# Substitutions in a minibinder against Streptomyces DnaJ

The target was the molecular chaperone DnaJ from Streptomyces.

Target sequence: MELVPGEYEFTCDECNGDGSVQVIRADDNDEAERVWDRCDDCHGEGTMRVDEEEAAEMIEDGGRTPIRTPVS

Starting minibinder sequence: SKKDLNMLKILKIIVNFLKNIQRKIKFMSMKEVLKNLKKAKKKLKELKKEKKKMKNEDVKILIGQAIRLASRTIRMLLRKRKAIRIAENQ

Modelled complex:
Amino acid sequence: MELVPGEYEFTCDECNGDGSVQVIRADDNDEAERVWDRCDDCHGEGTMRVDEEEAAEMIEDGGRTPIRTPVS
Amino acid sequence: SKKDLNMLKILKIIVNFLKNIQRKIKFMSMKEVLKNLKKAKKKLKELKKEKKKMKNEDVKILIGQAIRLASRTIRMLLRKRKAIRIAENQ
């Protein structure tokens, strides 16, 4: 797939747009604890901006639709 | 359970594989990048399947952490691929 060069925006699939994800952390006591963490992939924004090569992979491989494109 | 412990072992192997890619990425050739991209995508698909069928919520969260690591690794590989293409076209 050939996409126009530029910035494409997608909803962050890793947090489903929430900006936060649940992670398991263990302290010195070996007990796993569920905590909420800021999504590292979108840095809390809930969306990701990627170039045309990454966008092509997300569309073709992931079946995703961007919410913004460079020619919209 | 025994299935849960087996899954945790598999997750450790996948996480170590992905971290090794991230550590090596600066020095990868195009051939290595393409090979690792295929492998990382395969691991991502497998992790998503395992997450959907996992009943133990703690293990499910750990699979989610591995999925996010795989997704980040794939993005790093795609950026490396582009950088190599640009350097070769100079």

All structures and effects were computed, by predicting and comparing interfaces, and none was measured.

## Round 1: Gln65Met + Arg68Lys

With Gln65Met + Arg68Lys, the predicted interface was far worse than that of the starting design, which remained the incumbent. In the binder's third helix, Gln65 had rested against target Val23 and hydrogen-bonded to the backbone of target Ile24, while Arg68 lay against target Glu14 and Val21. The variant could not be placed reliably on the target, and the loss could not be assigned to either substitution.

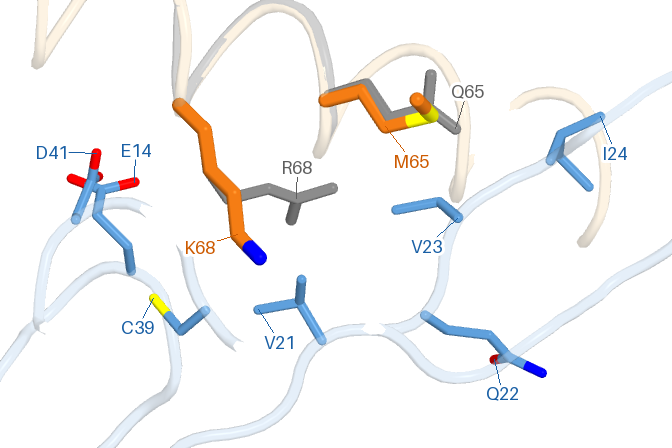
Gln65Met + Arg68Lys on the earlier pose, with old side chains gray, new ones orange, and target residues, including Glu14, Val21, Val23 and Ile24, blue. In every panel, a dashed line is a polar contact in that particular model; a bond that most other predictions lack is treated as absent in the text.

## Round 2: Arg72Ile + Leu78Ile

After Arg72Ile + Leu78Ile, the binder showed a gain in predicted affinity, and both substitutions were carried forward. Position 72 traded a salt bridge to target Asp40 for packing against the target's loop residues Asp40 and Asp41. Farther along the third helix, Ile78 kept leucine's contacts with target Glu54 and Glu57 and added Glu53.

Binder Arg68 now paired with target Asp40, binder Arg75 hydrogen-bonded to the backbone of target Asp41, and binder Arg79 met target Glu54, although binder Lys48 lost its salt bridge to target Asp13. The branched side chains may have fitted more closely while neighboring arginines satisfied the charges, but neither substitution was tested alone.

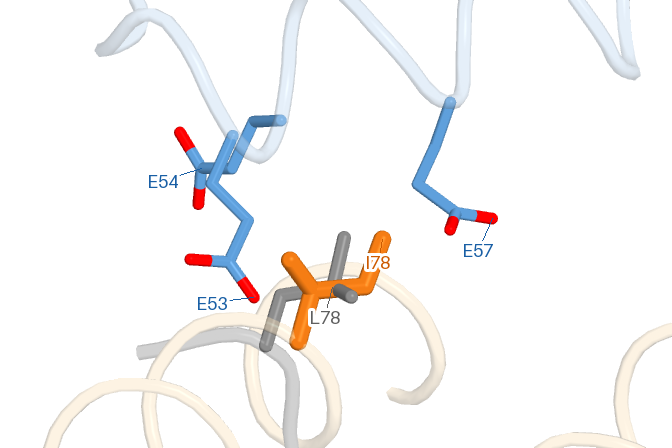
Leu78Ile beside target Glu53, Glu54 and Glu57.

## Round 3: Lys48Arg

With Lys48Arg in place, the binder was predicted to hold the target about as before, and the incumbent stood. Lys48, in the second helix, had no steady partner, whereas arginine formed a salt bridge with target Glu14. Meanwhile, binder Ser71 moved its hydrogen bond from target Glu14 to Asp41. Glu14 had thus exchanged partners, which may explain why the new ion pair brought no evident benefit.

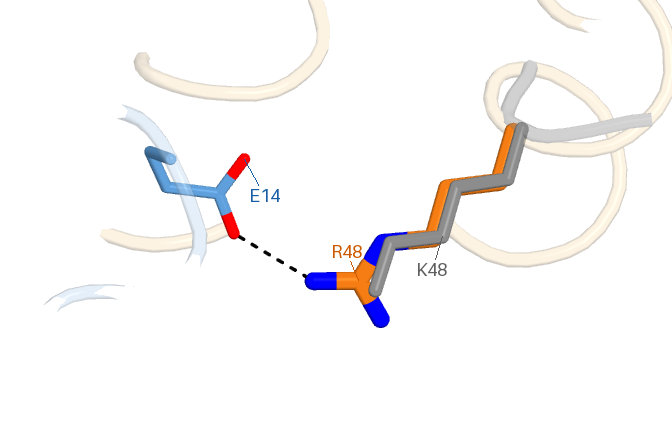
Lys48Arg beside target Glu14.

## Round 4: Ile72Asn + Arg75Ile

The binder was modified by Ile72Asn + Arg75Ile, and its predicted affinity fell sharply. Ile72 had packed against target Asp40 and Asp41, and Arg75 had held the latter by both a salt bridge and a backbone hydrogen bond. No dependable binding arrangement emerged. An isoleucine side chain can make neither polar interaction, though Asn72 may also have contributed. Both substitutions were discarded.

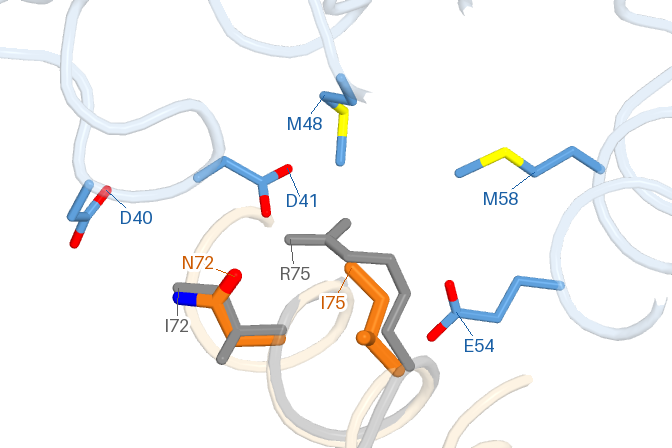
Ile72Asn + Arg75Ile on the earlier pose, near target Asp40, Asp41, Met48 and Glu54.

## Round 5: Ser71Tyr + Arg85His

Following Ser71Tyr + Arg85His, modelled affinity decreased greatly relative to the incumbent, which was retained. Ser71 had hydrogen-bonded to target Glu14, and Arg85 had paired with target Glu53. The variant's placement was uncertain. Tyrosine may have crowded a site suited to serine, or the shorter, mostly neutral histidine may have failed to replace the salt bridge.

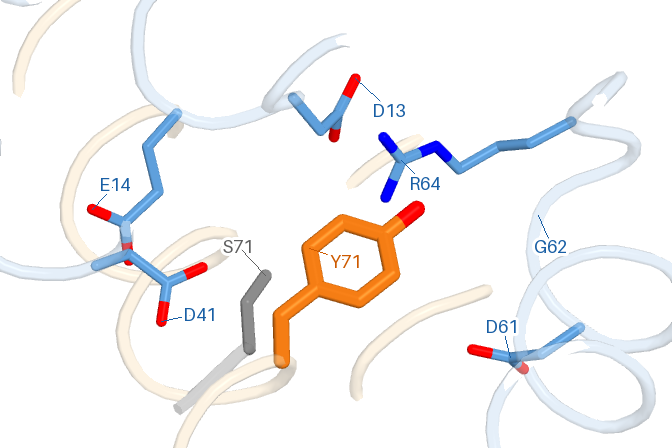
Ser71Tyr with target residues including Asp13, Glu14 and Asp41.

## Round 6: Arg75Leu

Arg75Leu was a large loss for predicted binding and was not kept. Leucine offered neither the charge nor the hydrogen-bond donors with which arginine had engaged target Asp41, and no reliable complex was obtained. This single substitution isolated the importance of Arg75 and suggested that its removal could have sufficed for the loss in round 4.

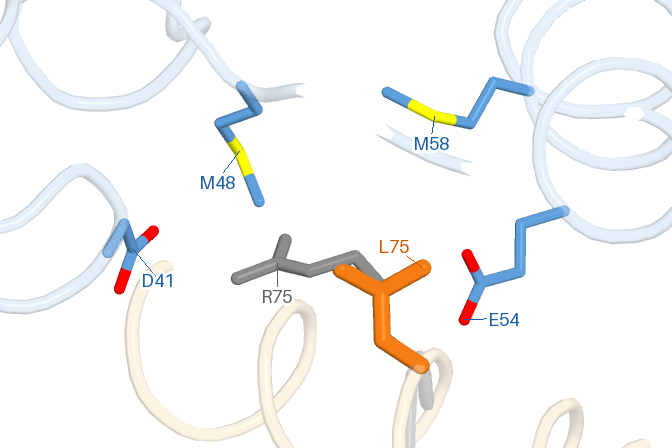
Arg75Leu near target Asp41, Met48, Glu54 and Met58.

## Round 7: Lys48Arg + Gln65Met

The predicted interface for Lys48Arg + Gln65Met was better than the incumbent's, and both substitutions were carried forward. Arg48 again paired with target Glu14, and binder Ser71 again switched to target Asp41. Met65 gave up glutamine's backbone hydrogen bond but lay against both Val23 and Ile24 on a target strand.

Since Lys48Arg alone had been neutral, the gain pointed to methionine, at least alongside Arg48. Its flexible, nonpolar side chain plausibly suited these hydrophobic residues. In hindsight, Arg68Lys became the likelier cause of the loss in round 1.

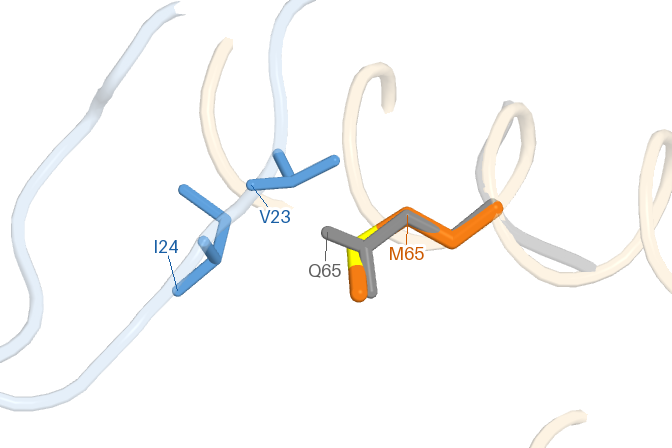
Gln65Met beside target Val23 and Ile24.

## Round 8: Asp58Tyr

After Asp58Tyr, the binder showed a severe loss in computed affinity, leaving the incumbent unchanged. Early in the third helix, Asp58 had touched target Ile24 and formed a salt bridge with target Arg34, a basic residue in a largely acidic site. The variant had no well-defined placement. Loss of the negative charge, the bulk of the ring, or both could have been responsible.

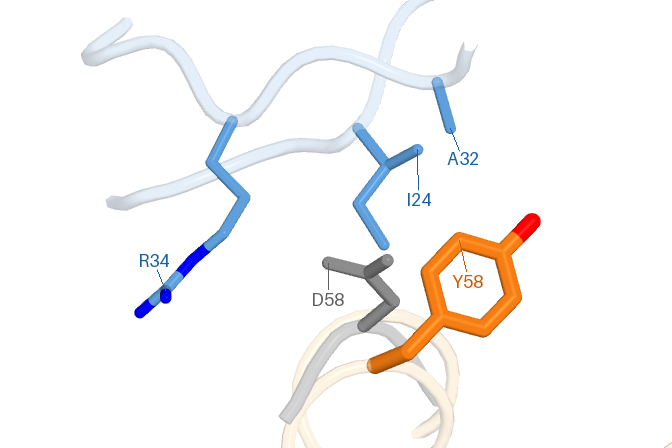
Asp58Tyr near target Ile24, Ala32 and Arg34.

## Round 9: Lys41Glu + Ile78Ala

With Lys41Glu + Ile78Ala, the binder was predicted to bind far more loosely, and the pair was dropped. Lys41 had reached from the second helix to form salt bridges with target Glu57 and Asp61, while Ile78 covered target Glu53, Glu54 and Glu57. The new contacts could not be established. Charge repulsion from glutamate and reduced packing from alanine were both plausible causes.

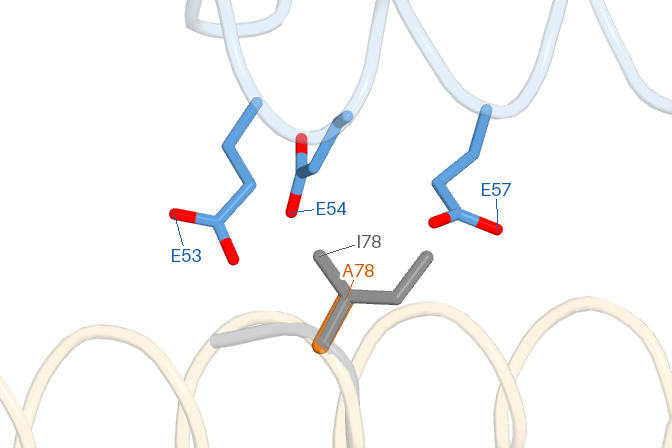
Ile78Ala on the earlier pose, beside target Glu53, Glu54 and Glu57.

## Round 10: Ile67His

Ile67His was introduced, and predicted affinity rose, making this variant the incumbent. Ile67, in the third helix, had only grazed target Glu14, whereas histidine hydrogen-bonded to it. Binder Arg48 lost its salt bridge to the same glutamate. A polar ring able to donate a hydrogen bond probably suited this acidic loop residue better than a hydrocarbon side chain did.

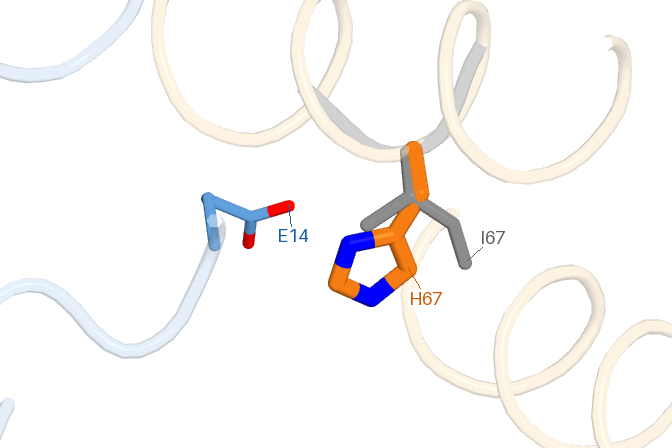
Ile67His beside target Glu14.

## Round 11: Ile61Leu + Ile78Ser

Expected affinity following Ile61Leu + Ile78Ser decreased steeply, and the incumbent stood. Ile61 had nestled among the target's strand residues Gln22, Val23, Ile24 and Arg34, and Ile78 against its acidic helix. No trustworthy arrangement was found for the variant. Leucine's different branching may have spoiled the fit, or serine, like alanine in round 9, may have been too small at position 78.

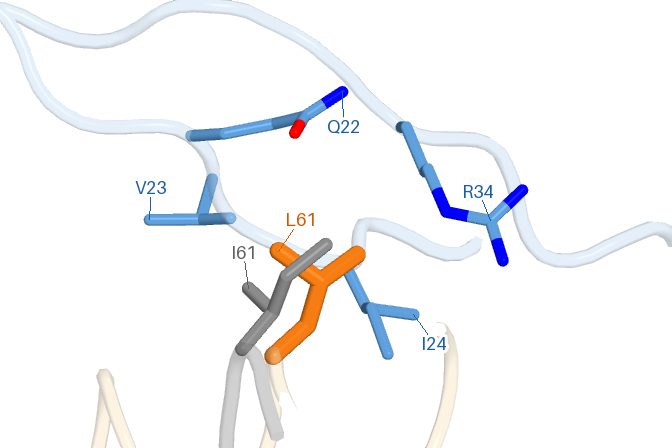
Ile61Leu near target Gln22, Val23, Ile24 and Arg34.

## Round 12: Arg79Ser + Arg81His

Arg79Ser + Arg81His was a heavy loss for modelled binding and was discarded. In the incumbent, Arg79 formed a salt bridge with target Glu54, and Arg81 with target Glu53 and Glu57. The variant's position on the target was unresolved. Removing two long, positive side chains probably weakened attraction to the acidic helix, though their separate shares were unknown.

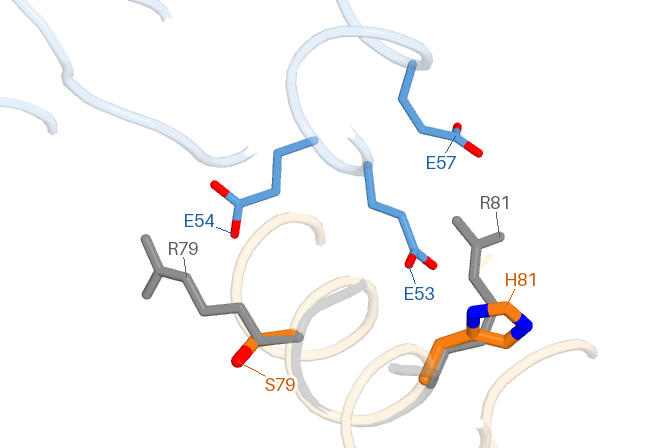
Arg79Ser + Arg81His on the earlier pose, beside target Glu53, Glu54 and Glu57.

## Round 13: Glu57Met + Ile61Tyr

The computed interface for Glu57Met + Ile61Tyr was far worse than the incumbent's, and neither substitution was kept. The binder's Glu57 had leaned against target Arg34, which also bordered the patch occupied by binder Ile61. No convincing complex was predicted. Tyrosine may have been too large for that patch, while methionine removed a potentially helpful negative charge near the arginine.

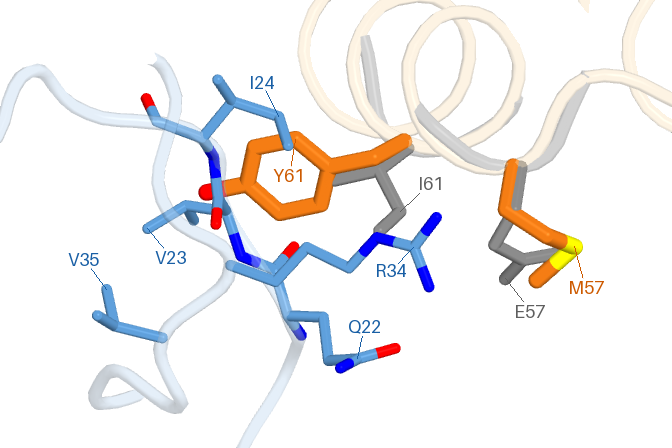
Glu57Met + Ile61Tyr on the earlier pose, near target Gln22, Val23, Ile24 and Arg34.

## Round 14: Ile61Asp + Arg68His

After Ile61Asp + Arg68His, the binder showed a large loss in predicted affinity, and the incumbent remained. Ile61 had covered a patch including target Val23 and Ile24, and Arg68 had spanned target Glu14 and Val21 while pairing with Asp40. The variant could not be positioned with confidence. Burying aspartate against hydrophobic residues would probably have been costly, and histidine lacked arginine's reach and dependable charge.

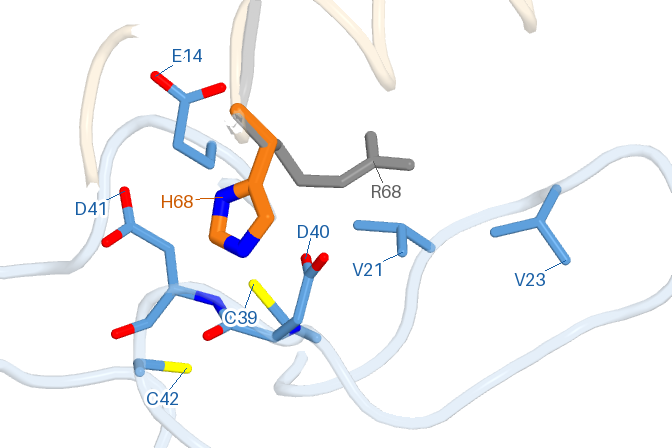
Arg68His on the earlier pose, with target residues including Glu14, Val21 and Asp40.

## Round 15: His67Ser

With His67Ser in place, the binder was expected to bind much more loosely, so histidine stayed. Serine still hydrogen-bonded to target Glu14, so that bond alone did not explain the result. Elsewhere, binder Lys41 left target Glu57 and Asp61 for Glu14, binder Lys38 took over its former partners, and binder Ser71 lost its hydrogen bond to target Asp41. Both histidine and isoleucine had supported the earlier arrangement, suggesting that bulk at position 67 helped to seat the binder.

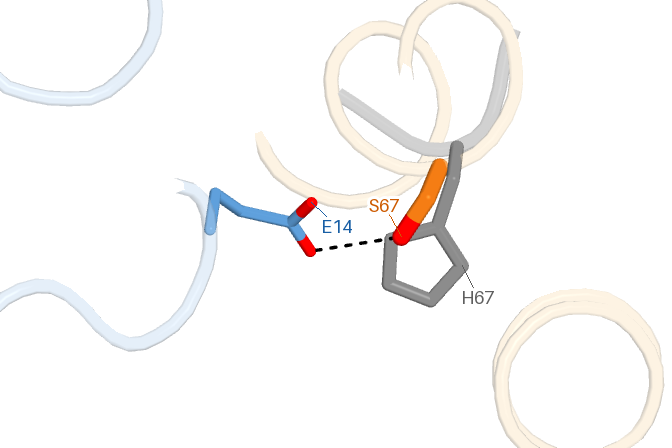
His67Ser beside target Glu14.

## Round 16: Arg68Tyr + Arg81Val

The binder was altered by Arg68Tyr + Arg81Val, and its modelled affinity fell far below that of the incumbent, which was kept. Neither replacement could reproduce the salt bridges from Arg68 to target Asp40 or from Arg81 to target Glu53 and Glu57, and no clear binding mode emerged. Lost charge complementarity was a reasonable explanation, although round 1 hinted that position 68 needed arginine's shape as well.

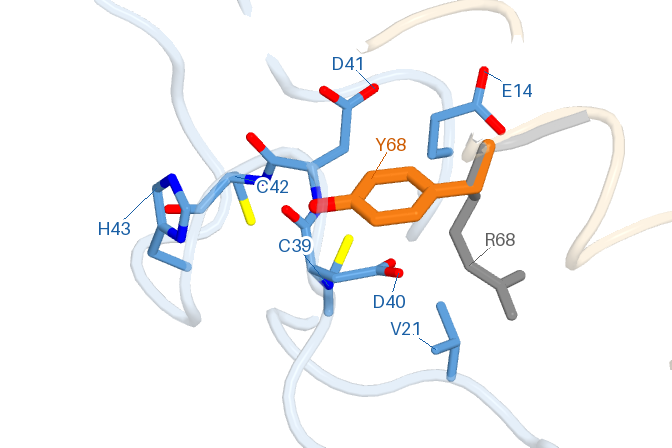
Arg68Tyr on the earlier pose, with target residues including Glu14, Val21, Asp40 and Asp41.

## Round 17: Lys41His

Predicted affinity following Lys41His decreased greatly, and the substitution was rejected. Lysine's salt bridges to target Glu57 and Asp61 disappeared, and histidine found no lasting partner. Binder Lys38 picked up both acids and binder Lys45 hydrogen-bonded to the backbone of target Gly62, without making up the loss. As in round 15, it appeared to matter which lysine met these acids, perhaps because the exchange shifted the second helix.

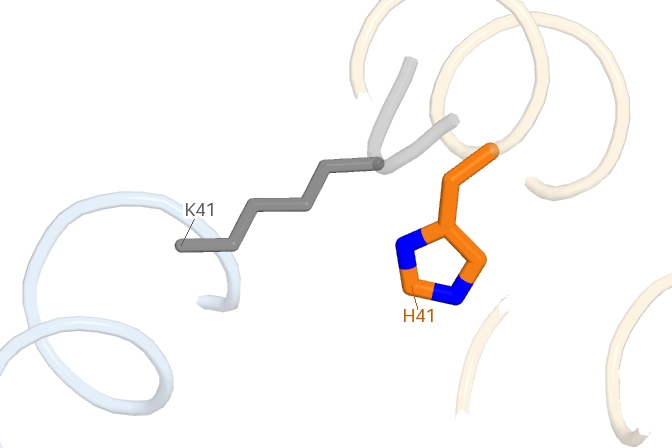
Lys41His with the old binder laid onto the new pose and no target residue near enough to be drawn.

## Round 18: Met65Gln + Ile78Leu

Met65Gln + Ile78Leu, which restored two starting residues, was a loss for predicted binding and was not carried forward. Gln65 regained its hydrogen bond to the backbone of target Ile24 but no longer packed against that residue. Leu78 kept target Glu54 and Glu57 but lost Glu53. The result was consistent with broader packing having helped in rounds 2 and 7, without separating the two positions.

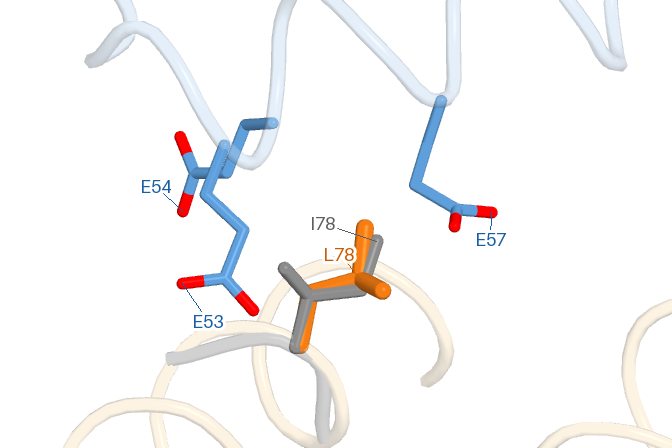
Ile78Leu beside target Glu53, Glu54 and Glu57.

## Round 19: Lys82Glu

The predicted interface for Lys82Glu was far worse than that of the incumbent, which stood. Late in the third helix, Lys82 had formed salt bridges with target Asp51 and Glu52 and rested against Glu53. The variant gave no reliable placement, most plausibly because glutamate turned attraction to this acidic cluster into repulsion.

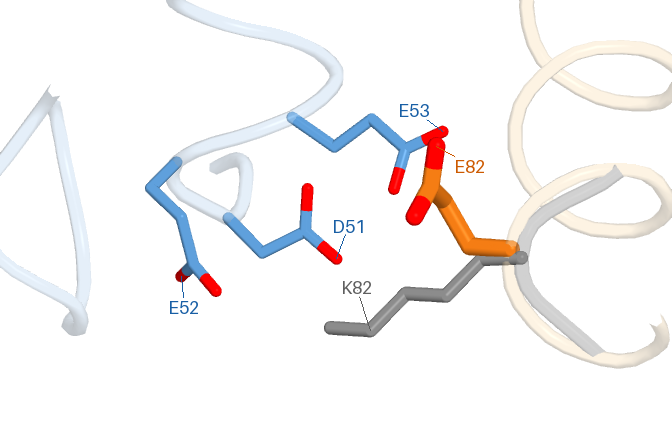
Lys82Glu on the earlier pose, beside target Asp51, Glu52 and Glu53.

## The final design and what the predictions favored

The best design was the incumbent from round 10. It carried Lys48Arg + Gln65Met + Ile67His + Arg72Ile + Leu78Ile and was predicted to bind far better than the starting design.

Final sequence: SKKDLNMLKILKIIVNFLKNIQRKIKFMSMKEVLKNLKKAKKKLKELRKEKKKMKNEDVKILIGMAHRLASITIRMLIRKRKAIRIAENQ

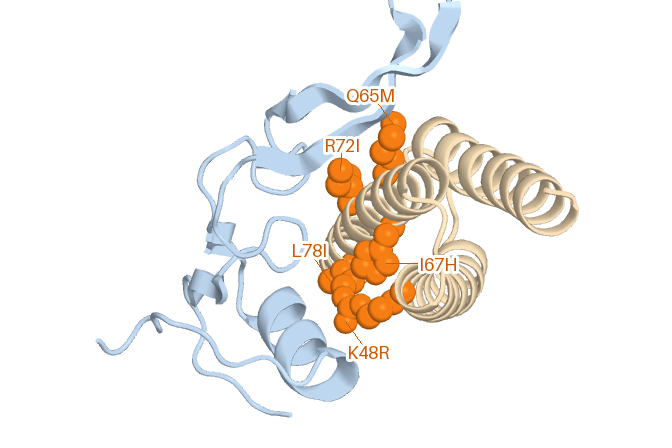
The final complex, with the target pale blue, the binder pale orange, and side chains that differ from the start as orange spheres.

The predictions favored long, positive side chains facing the target's acids. Single substitutions supported binder Lys41 against target Glu57 and Asp61, binder Arg75 against target Asp41, and binder Lys82 against target Asp51 and Glu52. The binder's arginines at 68, 79, 81 and 85 fitted the pattern but were changed only in paired substitutions. Opposite target Arg34, the preference reversed in favor of the binder's acidic Asp58.

Among these charges, the predictions favored nonpolar packing, with binder Ile61 and Met65 on the target's Val23 and Ile24, binder Ile72 on its Asp40 and Asp41, and binder Ile78 on its acidic helix. This evidence also came from paired substitutions. Near target Glu14, binder position 67 did best with histidine, which combined bulk with a hydrogen bond.

The changes to avoid, on these predictions, were neutralizing or reversing the charged anchors, shrinking position 67, and probably shrinking position 78 or placing large aromatic rings at binder positions 58, 61 and 71.